# Antibody recognition of a tegu pyrin domain-containing protein

The target was a pyrin domain-containing protein from the tegu lizard *Salvator merianae*; the sequence used may represent only one domain. The site was a largely helical, nonpolar surface flanked by loops.

Target sequence: MKAPATWLRLCVSMAPLEEKELEKFTRRLRDLPVQQGSERIPGAQLQRATAGETSGLLLCYYGEDYAVQVAEGTLRAAGCALQADWLRQTNSGLQKLGQ

Starting antibody Fv: VH: EVQLVESGPSLVKPSQTLSLTCSVTGDSSIRDVWNWIRKFPGNKLEFMGYILYRGDTYYKPSLKSRISITRDTSKNQYFLQLNSVTAEDTATYYCARIGFSPRSDFQAMDYWGQGTSVTVSS VL: DIQMTQTTSSLSASLGDGITISCRASQDVSKYLNWYQQKPDGTVKLLIYYAKRLHSGVPSRFSGSGSGTDYSLTISNLEQEDIATYFCQQSRDPPFTFGGGTKLEIK

Binder residues are labelled HC (heavy chain) or LC (light chain) and numbered sequentially along each chain; unlabelled residues belong to the target. All structures and outcomes described here were computed, and none was checked by experiment.

In the starting model, HC Val33, HC Tyr50, HC Leu52 and HC Phe100 surrounded Leu8, while other heavy-chain residues reached Val12, Pro16 and Trp86. The light chain touched Pro4 and Leu97. Each mutant was made from, and compared with, the best design so far, called the parent.

## 1. LC P94S

LC P94S was predicted to bind much more tightly than the starting design. In CDR-L3, LC Pro94 had rested against Pro4, whereas the serine made no persistent contact. New hydrogen bonds appeared elsewhere, from HC Asp56 to Thr50 and the Gly52 backbone, and from HC Gln107 to the Ala5 backbone. Replacing the rigid proline with a small residue may have let the partners settle together differently. This mutant became the parent.

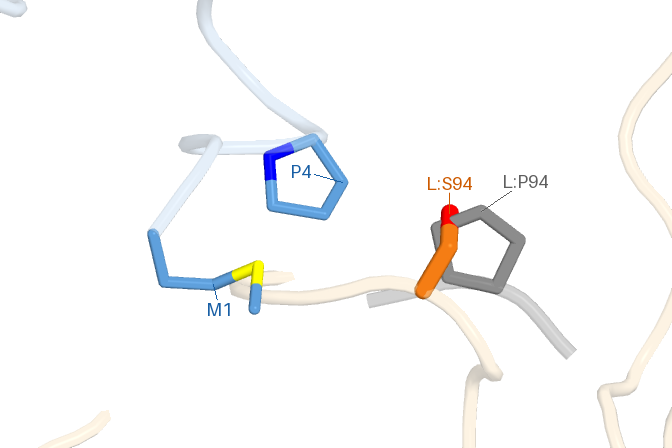
LC P94S near Met1 and Pro4, with the old side chain in gray, the new one in orange and target residues in blue. The close-ups each come from a single predicted structure, whose polar contacts are dashed; some don't hold up in repeat predictions, and the text doesn't count them.

## 2. LC S94N

LC S94N was predicted to impair binding. Asparagine restored the contact with Pro4 that serine lacked, and a few other packing contacts formed. However, LC Tyr32 lost its hydrogen bond to Arg9, and LC Arg92 lost its backbone pairing with Ala5. The larger side chain may have disturbed the fit of the target's N-terminal segment.

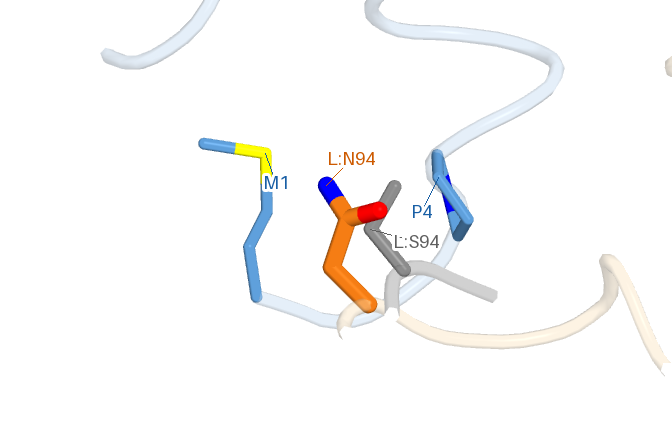
LC S94N beside Met1 and Pro4.

## 3. LC Y50A

LC Y50A was superior by the score. The CDR-L2 tyrosine had lain against Leu94; alanine touched Leu97 instead, and LC Tyr32 took up contact with Leu94. HC Pro61 also reached Met1, although HC Arg54 lost a hydrogen bond to the Ala15 backbone. Removing one ring apparently gave another access to the leucine patch. The mutation was carried forward.

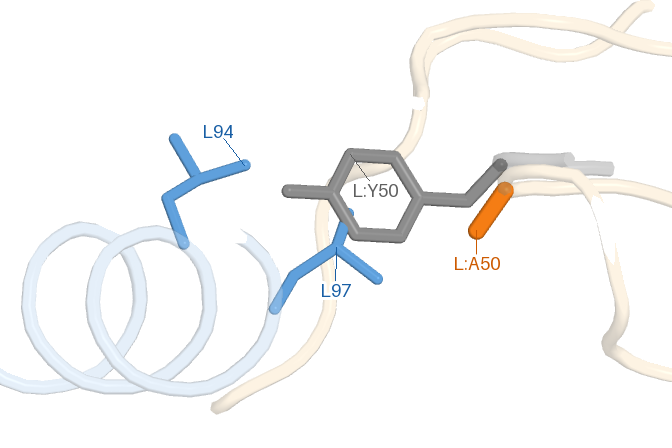
LC Y50A with Leu94 and Leu97.

## 4. HC F100E

HC F100E was predicted to bind more weakly. From CDR-H3, phenylalanine had covered Leu8, Val12 and Trp86, but glutamate only grazed Trp86. The HC Pro102 contact with Trp86 and the HC Asp105 salt bridge with Arg9 also disappeared. A carboxylate is costly to remove from water and was probably a poor partner for this hydrophobic cluster.

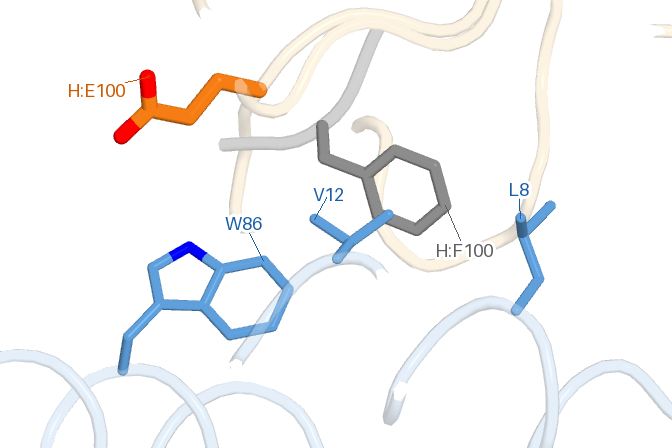
HC F100E with Leu8, Val12 and Trp86.

## 5. HC R103Y

A large drop in binding was predicted for HC R103Y. The CDR-H3 arginine had only brushed Gln89, Thr90 and Gly93, and tyrosine found no lasting partner. Elsewhere, hydrogen bonds formed to the Ala3 and Ala15 backbones, but packing on Met1, Gly52 and Leu8 was lost, the last from HC Phe100. The slight local contacts did not explain so large an effect; a change in loop shape was one possibility.

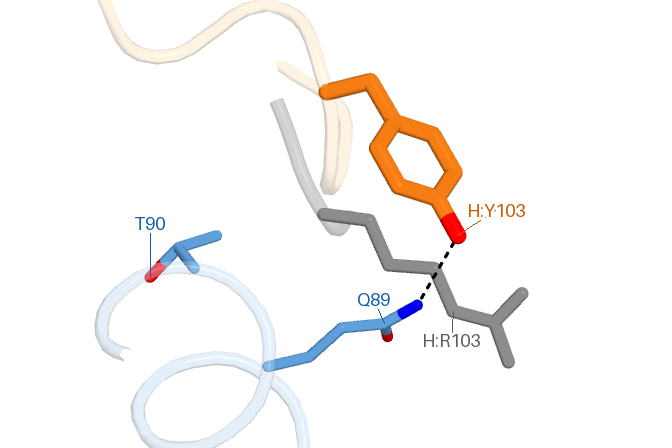
HC R103Y near Gln89 and Thr90.

## 6. HC P102D

HC P102D left predicted binding essentially unchanged, and the parent was retained. Proline had leaned on Trp86, whereas aspartate made no regular contact, and HC Pro61 no longer packed against Met1. Both lost contacts therefore seemed dispensable.

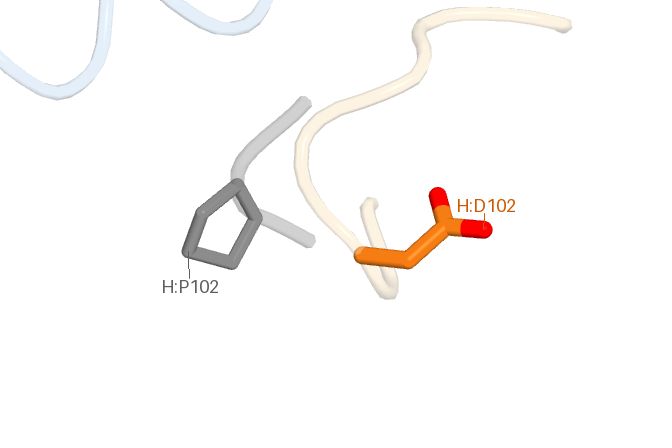
HC P102D, with the old binder overlaid on the new pose and no target residue close enough to be drawn.

## 7. HC P102W

HC P102W was inferior by the score. Tryptophan gave up the proline's contact with Trp86 and merely skimmed Gln89, while LC Arg53 gained contact with Leu97. Since aspartate had lost Trp86 without penalty, the likelier problem was a bulky ring with no surface to settle on.

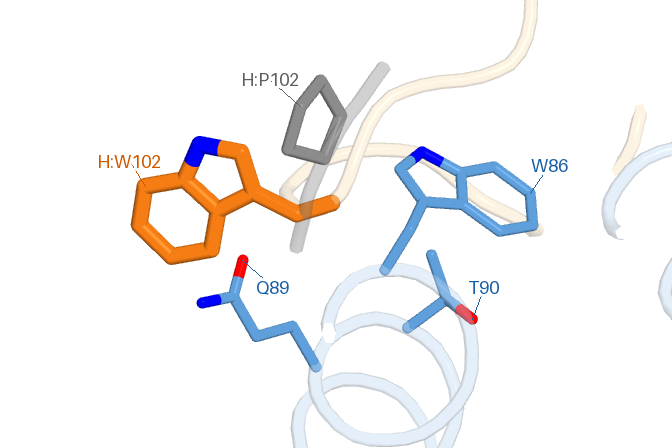
HC P102W near Trp86, Gln89 and Thr90.

## 8. HC Y58Q

HC Y58Q was predicted to diminish binding. The CDR-H2 tyrosine had hydrogen-bonded to the Met1 backbone and packed against Ala3. Glutamine touched Met1 and Trp7 without that bond, and the contacts of HC Pro61 with Met1 and LC Ser94 with Ala3 lapsed. A flexible amide may have supported the target's N-terminus less well than a flat ring.

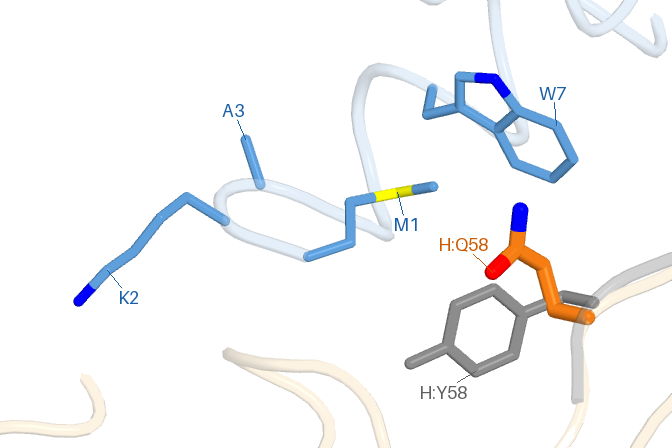
HC Y58Q with Met1, Lys2, Ala3 and Trp7.

## 9. LC D93I

LC D93I scored about level with the parent and was not adopted. The CDR-L3 aspartate had lain at the fringe of Lys2, Ala3 and Pro4. Isoleucine packed against Lys2, while HC Pro61 lost Met1. Exchanging a charge for a hydrophobic group with so little effect suggested a tolerant, peripheral position.

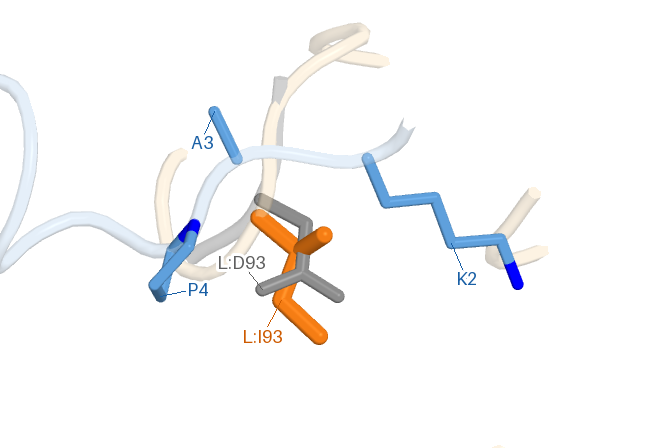
LC D93I beside Lys2, Ala3 and Pro4.

## 10. LC Y32I

LC Y32I was predicted to bind far more weakly. In CDR-L1, tyrosine had spanned Ala5 and Leu94 and hydrogen-bonded to Arg9. Isoleucine kept only Leu94. Hydrophobicity alone was apparently insufficient, since the shorter, branched side chain had neither the ring's reach nor its hydroxyl.

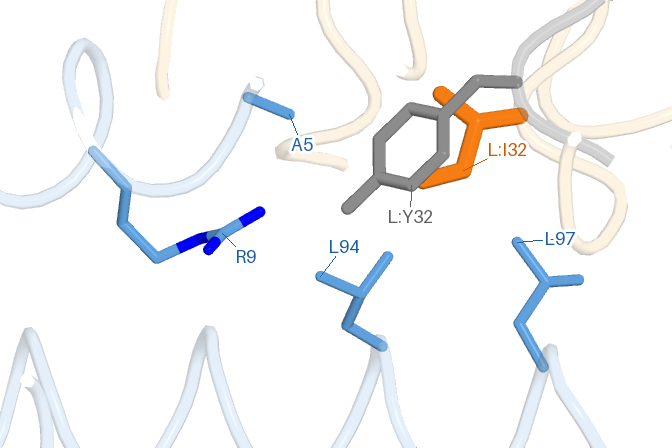
LC Y32I with Ala5, Arg9, Leu94 and Leu97.

## 11. HC I30W + HC Y50L + LC S94D

The combination HC I30W + HC Y50L + LC S94D was markedly inferior by the score. HC Trp30, in CDR-H1, added Val12 and Ala15 to the isoleucine's contact with Pro16, but neighbouring HC Arg31 lost Pro16 and Trp86. HC Leu50, in CDR-H2, kept Leu8 but lost Trp7. LC Asp94 traded the serine's packing and backbone pairing with Ala3 for contacts with Met1 and Pro4, including a hydrogen bond to the Met1 backbone; HC Tyr58 lost its own bond there. New contacts seemed to displace established ones, but no single mutation could be blamed.

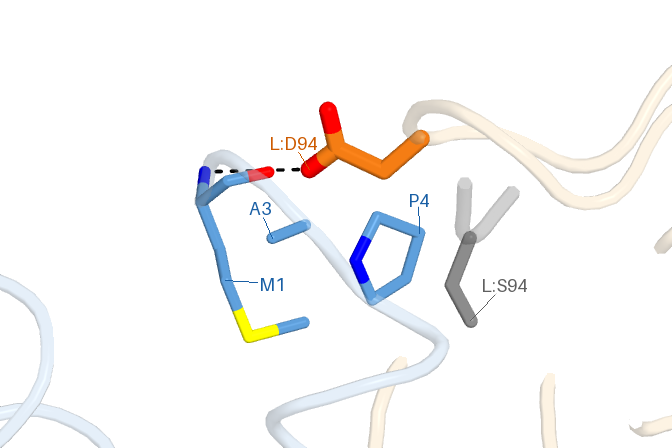
LC S94D, one of the three mutations, with Met1, Ala3 and Pro4.

## 12. HC L52M

No appreciable change in binding was predicted for HC L52M, so leucine stayed. Methionine preserved this CDR-H2 position's contacts with Leu8 and Cys11 and added Trp7, while the HC Asp105 backbone gained a hydrogen bond to Arg9. Either nonpolar side chain appeared to cover the helix adequately.

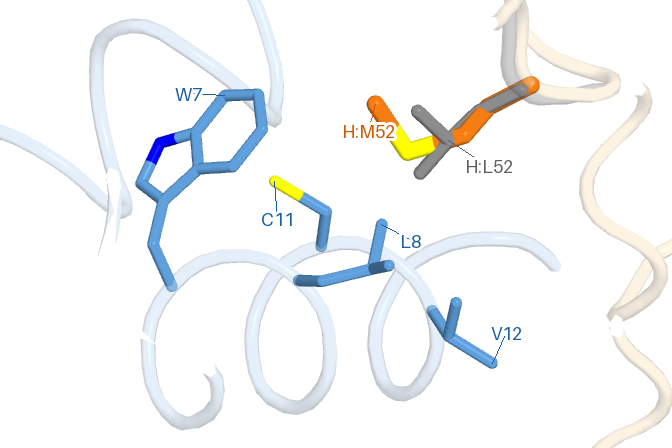
HC L52M with Trp7, Leu8, Cys11 and Val12.

## 13. LC R92N

LC R92N was predicted to impair binding severely. Asparagine kept the backbone hydrogen bond between CDR-L3 and Ala5 but lost the arginine's salt bridge with Glu64. With no other contact changes evident, the long, positively charged side chain seemed important in this parent.

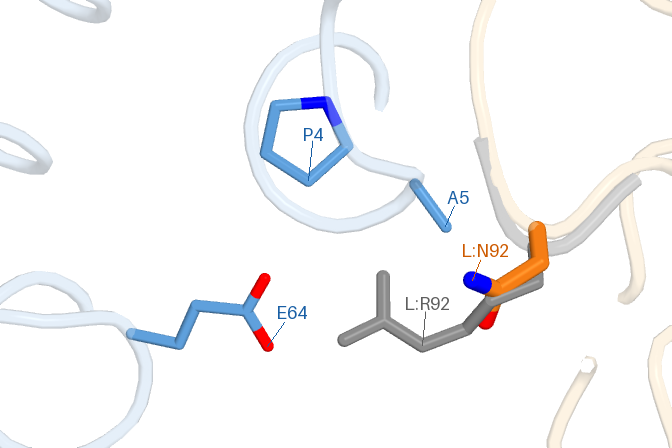
LC R92N with Pro4, Ala5 and Glu64.

## 14. LC Y32E

Predicted binding fell sharply with LC Y32E. Although glutamate could in principle pair with Arg9, it only grazed Ala5, forfeiting the tyrosine's packing and hydrogen bond. Heavy-chain contacts with Met1 and Gly52 also vanished. As with isoleucine, the ring's span was probably missed, and here a charge was also placed near nonpolar residues.

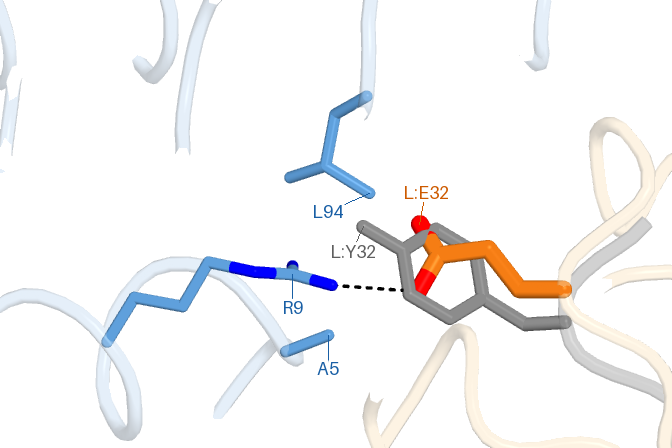
LC Y32E with Ala5, Arg9 and Leu94.

## 15. HC D105E + HC F106Y + LC R92V

HC D105E + HC F106Y + LC R92V was predicted to diminish binding greatly. In CDR-H3, HC Glu105 touched Thr90 and Gly93 but lost the aspartate's salt bridge with Arg9, and HC Tyr106 kept Leu97 but lost Leu94. LC Val92 lacked both the arginine's salt bridge with Glu64 and its backbone bond to Ala5. The result was consistent with LC R92N, although the three effects could not be separated.

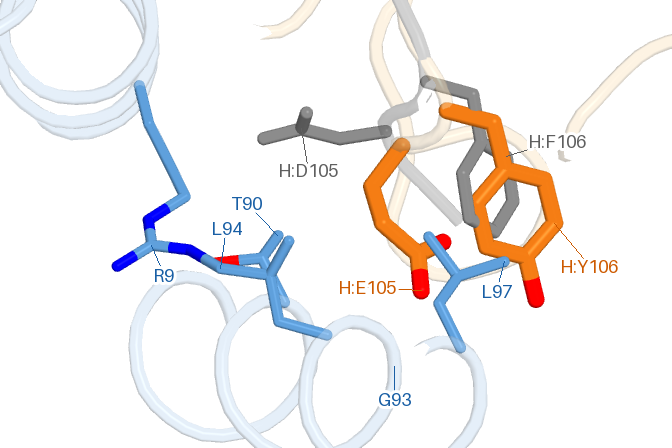
HC D105E and HC F106Y with Arg9, Thr90, Gly93, Leu94 and Leu97.

## 16. HC Y58F + HC S104D + HC D105N

HC Y58F + HC S104D + HC D105N was predicted to boost binding and became the parent. HC Phe58 lost the tyrosine's hydrogen bond but lay against Met1, Lys2 and Ala3. Together with the glutamine mutant, this suggested that the ring mattered more than the hydroxyl. HC Asp104, like the serine before it, had no stable contact, and HC Asn105 kept Thr90 but lost Arg9.

The LC Arg92 salt bridge with Glu64 and the HC Gln107 hydrogen bond to Ala5 also disappeared, so neither was indispensable in this background. The contacts did not readily explain the gain, and no one mutation could be credited.

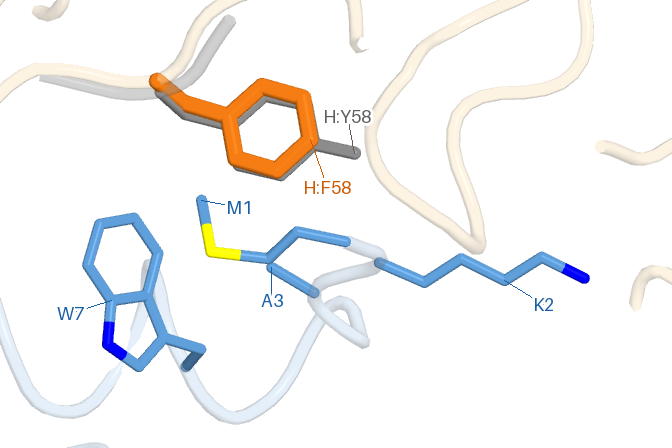
HC Y58F, one of the three mutations, with Met1, Lys2, Ala3 and Trp7.

## 17. LC Y32Q

LC Y32Q was inferior to the new parent by the score. Tyrosine had still packed on Ala5 and Leu94, whereas glutamine made only glancing contact with these residues, Arg9 and Leu97. HC Arg31 lost its hydrogen bond to the Val12 backbone, and HC Pro102 lost Trp86 and Gln89. Because the tyrosine no longer bonded to Arg9 in this parent, the result pointed to the value of the ring itself.

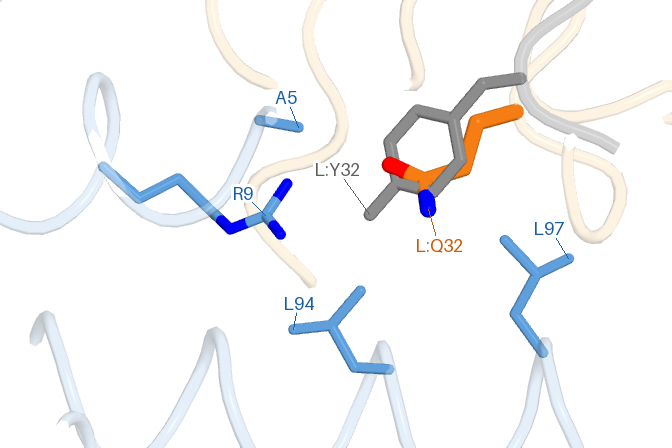
LC Y32Q with Ala5, Arg9, Leu94 and Leu97.

## 18. HC Y53W + HC R54W + LC R53M

HC Y53W + HC R54W + LC R53M scored far below the parent. No reliable binding arrangement was obtained, so the new contacts were unknown. In the parent's CDR-H2, HC Tyr53 had grazed Ala15, while HC Arg54 had packed on Ala15, hydrogen-bonded to the Leu17 backbone and formed a salt bridge with Glu19. LC Arg53, in CDR-L2, had rested on Leu97. Loss of the polar anchor or crowding by adjacent tryptophans was plausible, but neither was isolated.

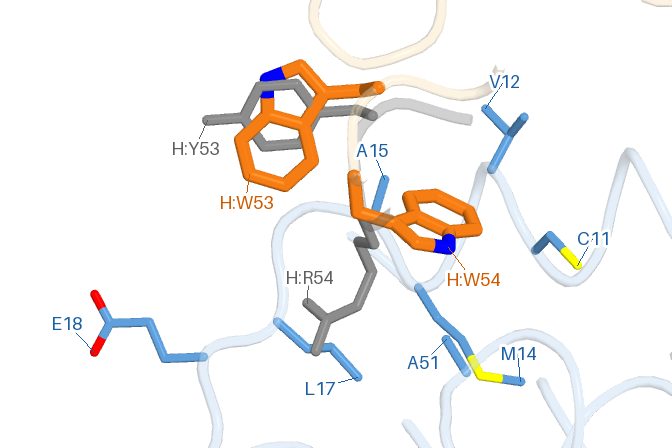
HC R54W and HC Y53W near Cys11, Val12, Met14, Ala15, Leu17, Glu18 and Ala51.

## What the target wants from a binder

The best design was mutant 16, carrying LC P94S + LC Y50A + HC Y58F + HC S104D + HC D105N. It was predicted to bind much more tightly than the starting design, and its interface was modelled with confidence.

Final sequence: VH: EVQLVESGPSLVKPSQTLSLTCSVTGDSSIRDVWNWIRKFPGNKLEFMGYILYRGDTFYKPSLKSRISITRDTSKNQYFLQLNSVTAEDTATYYCARIGFSPRDNFQAMDYWGQGTSVTVSS VL: DIQMTQTTSSLSASLGDGITISCRASQDVSKYLNWYQQKPDGTVKLLIYAAKRLHSGVPSRFSGSGSGTDYSLTISNLEQEDIATYFCQQSRDSPFTFGGGTKLEIK

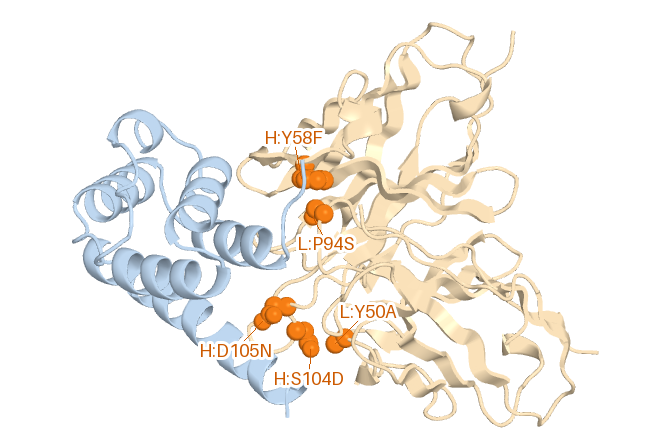
The final complex, with the target in pale blue, the binder in pale orange and side chains that differ from the start as orange spheres.

The predictions favored aromatic rings at three places: HC Phe100 over Leu8, Val12 and Trp86; LC Tyr32 between Ala5 and Leu94; and HC Phe58 along the N-terminus. Leucine or methionine served at HC 52. Small residues were preferred at LC 50, beside Leu97, and at LC 94, where serine paired with the Ala3 backbone.

Arginine was favored at LC 92 and HC 103, although the final contacts did not fully explain why. HC Arg54 and HC Asp56 supplied polar contacts with Glu19 and Thr50, but neither was mutated alone.

The predictions argued against acidic residues at HC 100 or LC 32, tryptophan at HC 102, and swapping the three central rings for smaller, nonaromatic side chains. Extra contacts alone were a poor guide, since several mutants gained them without any predicted benefit.